# Edits to a minibinder against a DUF86 domain-containing protein

The target was a DUF86 domain-containing protein from Actinomycetes.

Target sequence: MTDDARVSRVLDDVKQFARTAERIVGRGREAFVDPDDDIVRRAGRSVIIDVSAAVDRLPDDFRARFPDVPWRDIRDTRNYVAHQYDGVRDDLIWSTLTSHLPALVRRLCDS

Starting binder: MKEEREKLKEKARVALKILKKIKKELEGVDDLAFNWGLDLIIHLFELGIESDDEETEYWFNTGFDHAEWLFKEAKKLKKERKEKQ

This is the structural model for those sequences.
């Protein structure tokens, strides 16, 4: 697989993950933080893991062209959400899905 | 140790107030690294405040490390931008 084909496939994957995130967020904040039902939160965590794995497949020279993308913070967000602490971890997942992931897609796919 | 933790938490609460004000004042800024990094620092400090054990220092130190890293990346990007001009 060529580097251009790999980049294209990864960016398509990230866009699809962002669409999944929109559906998760669309269930509403109340569903996301429901103490009796963690399905929506687990789905959100899974999206963050998938995004991190996808961008890890990008060639180094591609990532070097985007020094304004916080590649380390993307990986570290994935690592922090894997540890089970209530409340604060949920807020990080939520802000990543609602704000940071859409901005990442705009930066990588719209420029 | 317990006293030391509460002292750190008090300082973190002051820092959080400032960081959250910065986030609100700059919510229109379209800078991906800044927005993501600031959220991470805020959430790491909140983890430290909510902890009741030895993890308090871990979360605060991790948040400090992220702040240092973000500052280093900002300096690197500024230098690279200047060299392109």
């Amino acid at each position: 697989m060529t580097d251009d084909a790999r980049v294209s496939r990864v960016l398509d994957d990230v866009k699809q993950f962002a669409r999944t995130a929109e559906r998760i967020v669309g269930r509403g904040r109340e569903a996301f933080v429901d103490p009796d039902d963690d399905i929506v939160r687990r789905a959100g965590r899974s999206v963050i893991i998938d995004v991190s794995a996808a961008v890890d497949r990008l060639p180094d020279d591609f990532r070097a062209r985007f020094p304004d993308v916080p590649w380390r913070d993307i990986r570290d967000t994935r690592n922090y959400v894997a540890h089970q602490y209530d409340g604060v971890r949920d807020d990080l997942i939520w802000s990543t899905l609602t704000s940071h992931l859409p901005a990442l897609v705009r930066r990588l796919c719209d420029s | 140790m317990k006293e030391e933790r509460e002292k750190l938490k008090e300082k973190a609460r002051v820092a959080l107030k400032i960081l959250k004000k910065i986030k609100k004042e700059l919510e229109g800024v379209d800078d991906l690294a800044f927005n993501w990094g600031l959220d991470l620092i805020i959430h790491l400090f909140e983890l430290g405040i909510e902890s009741d054990d030895e993890e308090t220092e871990y979360w605060f130190n991790t948040g400090f490390d992220h702040a240092e890293w973000l500052f280093k990346e900002a300096k690197k990007l500024k230098k690279e931008r200047k060299e392109k001009q």

All structures and outcomes are predictions drawn from modeled interfaces, not measurements.

## L44K

The calculation neither favored nor disfavored L44K relative to the starting design. In binder helix 2, leucine had rested against target Y80, whereas lysine only grazed that ring. The binder also lost hydrogen bonds to target S95 and D76, apparently at little cost. The edit was not kept.

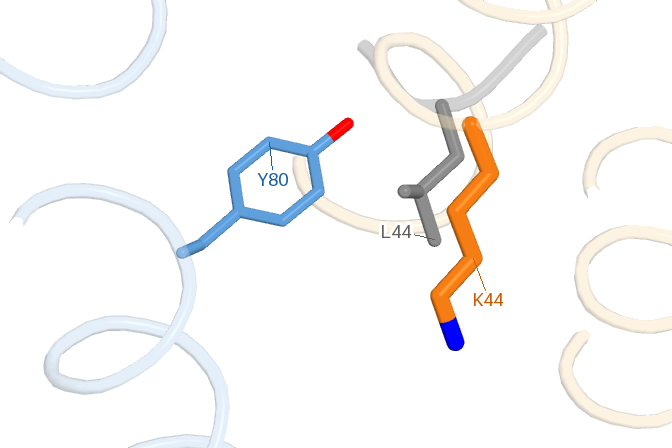
L44K near target Y80, with the old side chain in gray, the new one in orange and target residues in blue. Dashes in these pictures mark polar contacts in a single prediction; only those that persist from model to model count as bonds in the text.

## E80Q

E80Q made no appreciable difference to the calculation. Neither glutamate nor glutamine at this helix 3 position made lasting contact with the target, which probably explains why removing the charge mattered so little. The starting sequence remained the best design so far.

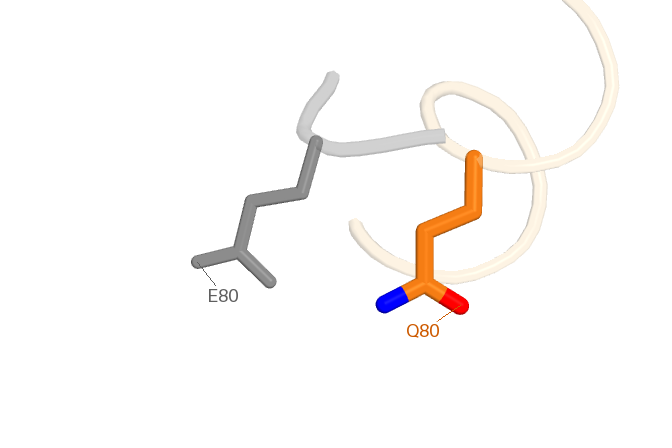
E80Q, with the old binder superimposed on the new pose and no target residue close enough to draw.

## L32Q/A33Y/L44Y

The mutant L32Q/A33Y/L44Y was strongly disfavored and was discarded. All three edits lay in helix 2. Binder L32 had covered a hydrophobic patch of target V69, P70, A103 and L104, of which glutamine retained only P70 and A103. Y33 reached beyond target P70 to D68 and V69, while Y44 merely brushed target D76 and Y80. A polar amide on the greasy patch was a plausible cause, though either tyrosine could have contributed.

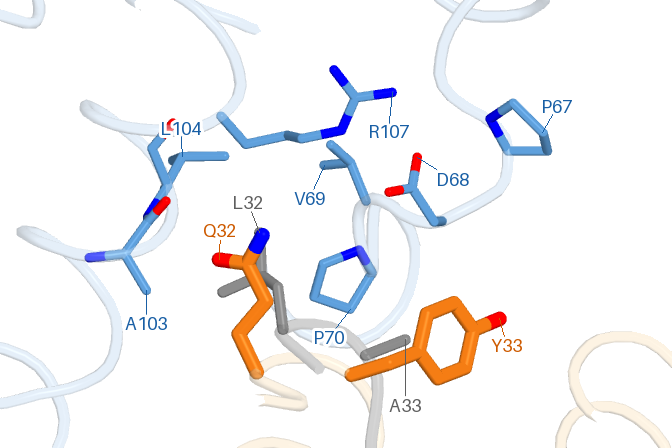
L32Q and A33Y beside target P67–P70, A103, L104 and R107.

## W36R/L44M/E55D

The calculation heavily disfavored W36R/L44M/E55D, and the mutant was dropped. It could not be placed reliably on the target, so its contacts were unknown. Previously, binder W36 in helix 2 had nestled among target P70, D73, I74, T96, H100 and L104 and hydrogen-bonded to T77. Binder L44 had touched target Y80, and E55 in helix 3 had hydrogen-bonded to target Y85. A flexible, charged arginine seemed a poor substitute for the broad indole ring, although that edit was not isolated.

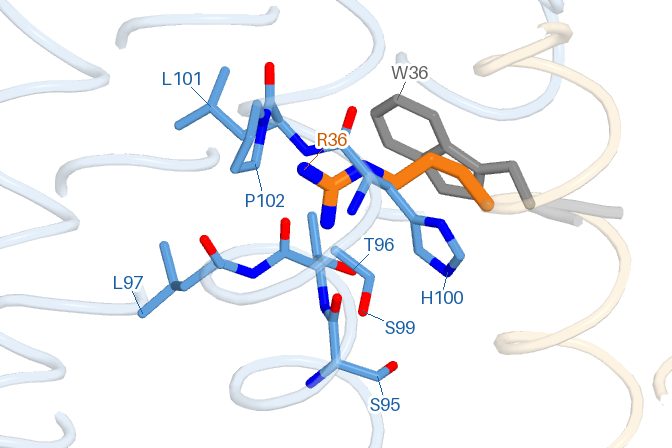
W36R, with the mutant overlaid on the earlier design's pose, near target S95–L97 and S99–P102.

## H43S/E55D

For H43S/E55D, the calculation showed no clear preference. Serine in helix 2 kept histidine's contact with target L92 and exchanged V88 for R89. The shorter D55 lost its hold on target Y85, while binder E46 gained a salt bridge to target R89. These changes may have offset each other, and neither edit was carried forward.

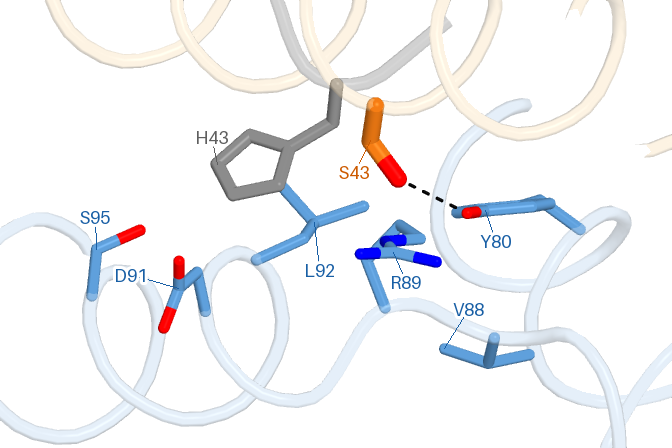
H43S among target Y80, V88, R89, D91, L92 and S95.

## G37I/H66K

G37I/H66K was strongly favored by the calculation and became the best design so far. Glycine in helix 2 had scarcely reached target D73, whereas isoleucine lay against both P70 and D73. In helix 3, lysine replaced histidine's hydrogen bonds to target D73, D76 and Y80 with salt bridges to the two aspartates, despite the nearby positive charge of target R72. Added nonpolar contact and charge pairing were both plausible benefits, but their shares could not be separated.

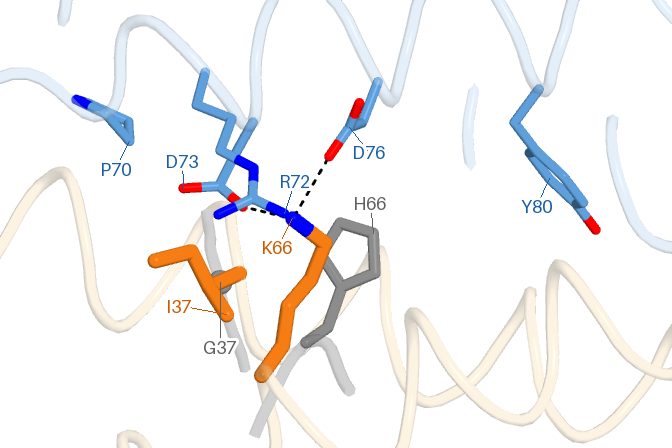
G37I and H66K facing target P70, R72, D73, D76 and Y80.

## E46D/E55M/T62A

The calculation was indifferent to E46D/E55M/T62A, which was not retained. Shortening binder E46 in helix 2 removed its contact with target V88. In helix 3, methionine lost E55's faint contact with target H83, and position 62 went from skimming target D76 to skimming Y80. All three positions appeared peripheral in this design.

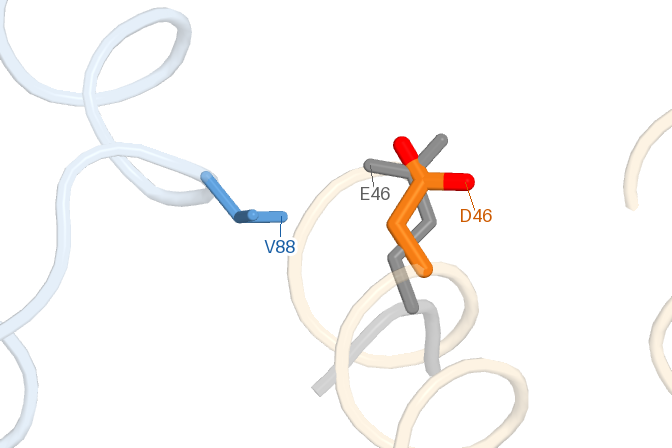
E46D near target V88.

## W36Y/D39L/L47M

W36Y/D39L/L47M was disfavored by a wide margin and was set aside. Along helix 2, tyrosine preserved the hydrogen bond to target T77 but, unlike tryptophan, did not reach T96 or L104. L39 still touched target H100 but could not form aspartate's hydrogen bonds to S95 and H100. Position 47 shifted from target Y80 to H83. The smaller ring and missing polar bonds could each have weakened predicted binding.

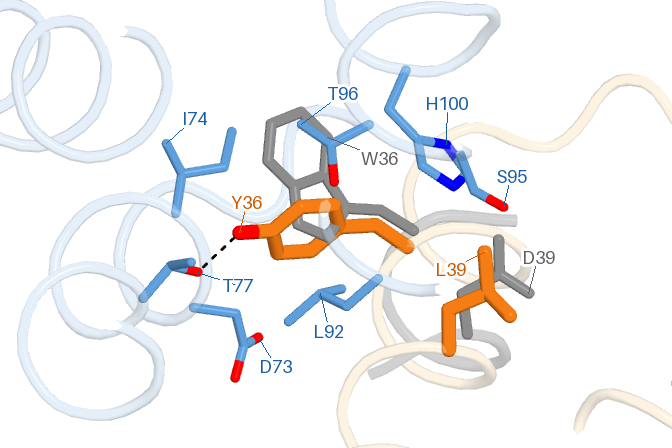
W36Y and D39L with target D73, I74, T77, L92, S95, T96 and H100.

## L32M/T62V/K66A

The calculation strongly disfavored L32M/T62V/K66A, leaving the best design so far unchanged. Methionine kept most of binder L32's contacts but lost target P70, and V62 approached target D76 as loosely as threonine had. Alanine at position 66 no longer engaged the target, eliminating the salt bridges to D73 and D76. This was the likeliest cause, though the other edits could not be excluded.

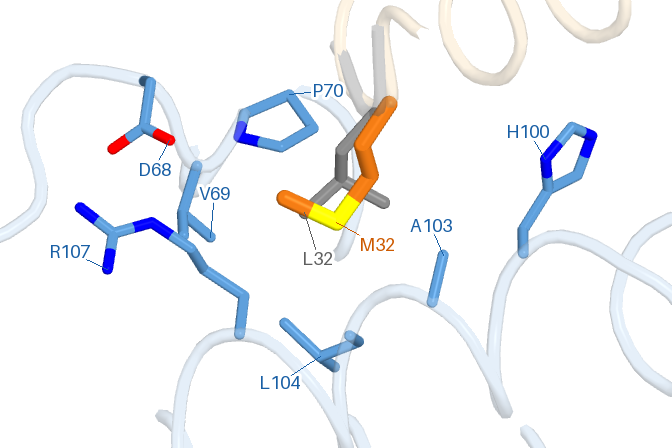
L32M beside target D68–P70, H100, A103, L104 and R107.

## L40F/L44Q

The mutant L40F/L44Q was disfavored and was not kept. In the middle of helix 2, leucine 40 had touched target D73 and Y80, whereas phenylalanine touched D76, T77, Y80 and L92. Q44 stayed against target Y80. Elsewhere, binder W36 lost target L104, and binder H43 lost hydrogen bonds involving backbone atoms at the target Y80 and V88 contacts. The larger ring may have displaced its neighbors, although the glutamine's effect was not tested separately.

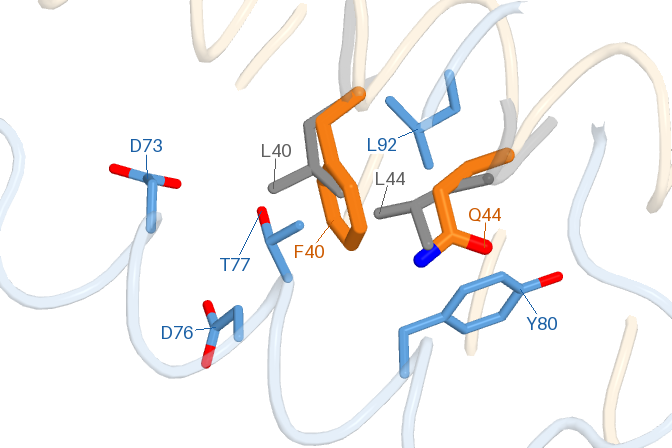
L40F and L44Q near target D73, D76, T77, Y80 and L92.

## L44M

On its own, L44M was neither favored nor disfavored, and leucine was retained. The similarly hydrophobic methionine maintained contact with target Y80, and binder L40 gained target T77. This tolerance suggested that L44M had not driven the result for W36R/L44M/E55D.

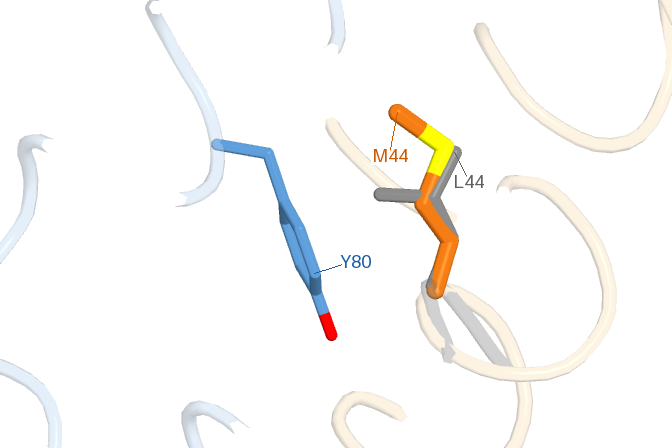
L44M next to target Y80.

## L47Y

The calculation favored L47Y, making it the best design so far. Late in helix 2, tyrosine kept leucine's contact with target Y80 and extended to Q84, which it both touched and hydrogen-bonded. A ring bearing a hydroxyl appeared to suit this mixed aromatic and polar surface, even though binder H43 lost its hydrogen bond to the target V88 backbone.

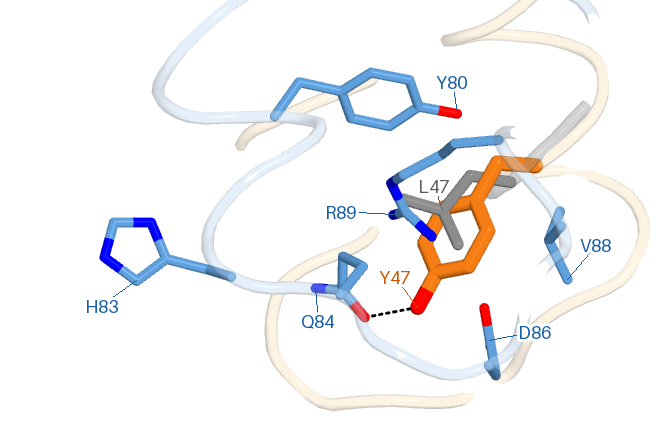
L47Y among target Y80, H83, Q84, D86, V88 and R89.

## K17P/H43S/T62I

K17P/H43S/T62I was favored by the calculation, and all three edits entered the best design so far. Position 17 in helix 1 stayed clear of the target, and position 62 remained marginal to target D76. Serine 43 gave up histidine's contact with target D91 but kept L92, and added hydrogen bonds to target Y80 and the V88 backbone. Binder E55 gained a salt bridge to target R89, while Y47 and E55 lost their hydrogen bonds to target Q84.

The small hydroxyl side chain may have fitted more closely here. However, H43S had brought no gain alongside E55D, so any benefit probably depended on its surroundings. The contacts did not reveal a role for the proline.

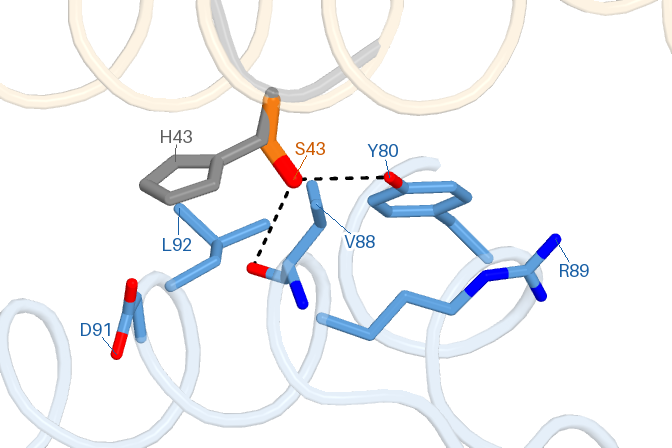
H43S with target Y80, V88, R89, D91 and L92.

## L44M/E46K/K84A

L44M/E46K/K84A left the calculated outcome essentially unchanged and was not adopted. M44 stayed against target Y80 and added a hydrogen bond to it through the backbone. Binder position 46 touched target V88 with either charge, and binder position 84 in helix 3 remained outside the interface. The largely preserved contacts were consistent with this result.

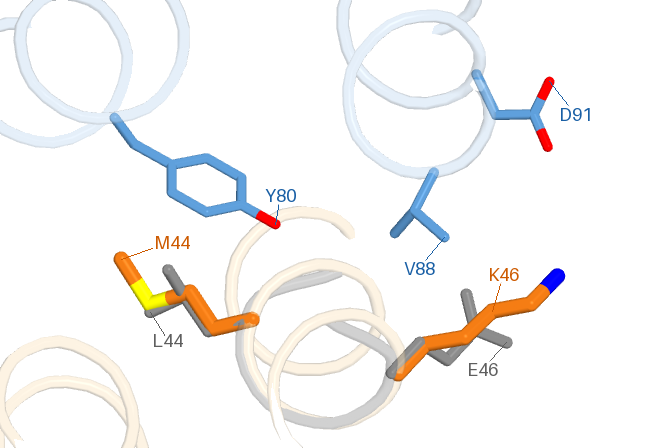
L44M and E46K near target Y80, V88 and D91.

## L32W/E46F/K66H

The mutant L32W/E46F/K66H was sharply disfavored by the calculation and was abandoned. W32 covered leucine's patch plus target R107, but binder W36 lost target P70, possibly through crowding. Position 46 moved from target V88 to R89. Histidine 66 hydrogen-bonded to target R72 and D73 in place of lysine's salt bridges to D73 and D76. Together with the earlier mutants at position 66, this suggested that a positive charge mattered, though it was never varied alone.

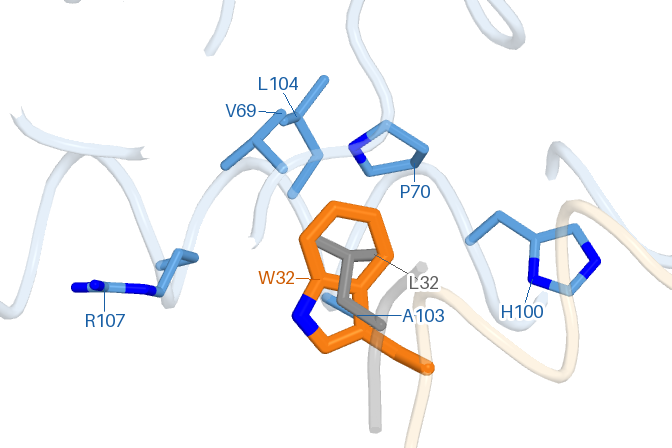
L32W beside target V69, P70, H100, A103, L104 and R107.

## I37V/L44F

The calculation did not distinguish I37V/L44F from the best design so far, so neither edit was kept. The shorter valine retained target D73 but lost P70, and phenylalanine took over leucine's contact with target Y80. Binder L40 gained target D73 and T77, perhaps compensating.

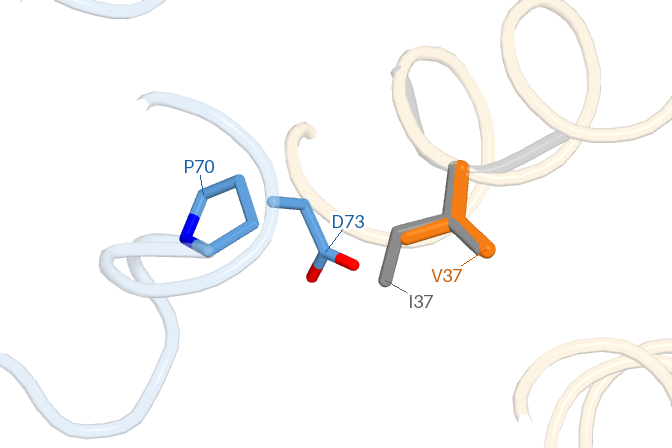
I37V near target P70 and D73.

## Resulting design and target preferences

The best design overall carried K17P/G37I/H43S/L47Y/T62I/H66K. It was strongly favored over the starting design, and its interface was predicted with confidence.

Final binder: MKEEREKLKEKARVALPILKKIKKELEGVDDLAFNWILDLIISLFEYGIESDDEETEYWFNIGFDKAEWLFKEAKKLKKERKEKQ

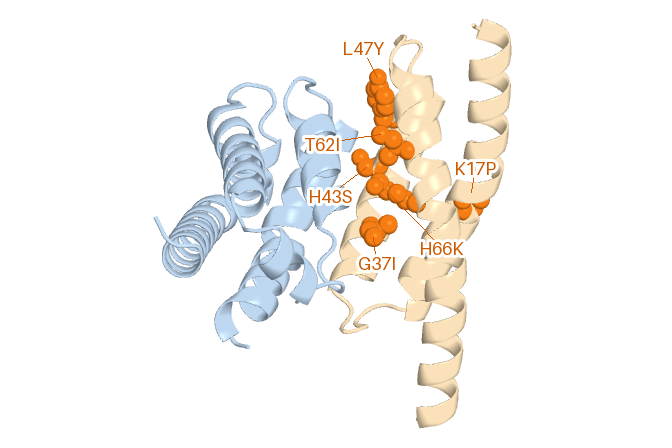
The final complex, with the target in pale blue, the binder in pale orange and side chains that differ from the start as orange spheres.

The predictions favored a hydrophobic face on binder helix 2, with leucine at 32 on the target V69/P70/A103/L104 patch, tryptophan at 36 spanning I74, T96, H100 and L104, and isoleucine or valine at 37 beside D73. Binder L40, Y47 and W59 gathered around target Y80, with tyrosine preferred to leucine at 47. Favored polar features were aspartate at binder position 39 for target H100, lysine at 66 for target D73 and D76 and, depending on context, serine at 43. Binder positions 44, 46, 55 and 62 tolerated several side chains.

The predictions argued against replacing binder L32, W36, D39 or K66, or enlarging L40. Each caution rested on mutants with several edits, so the individual costs remained inferences.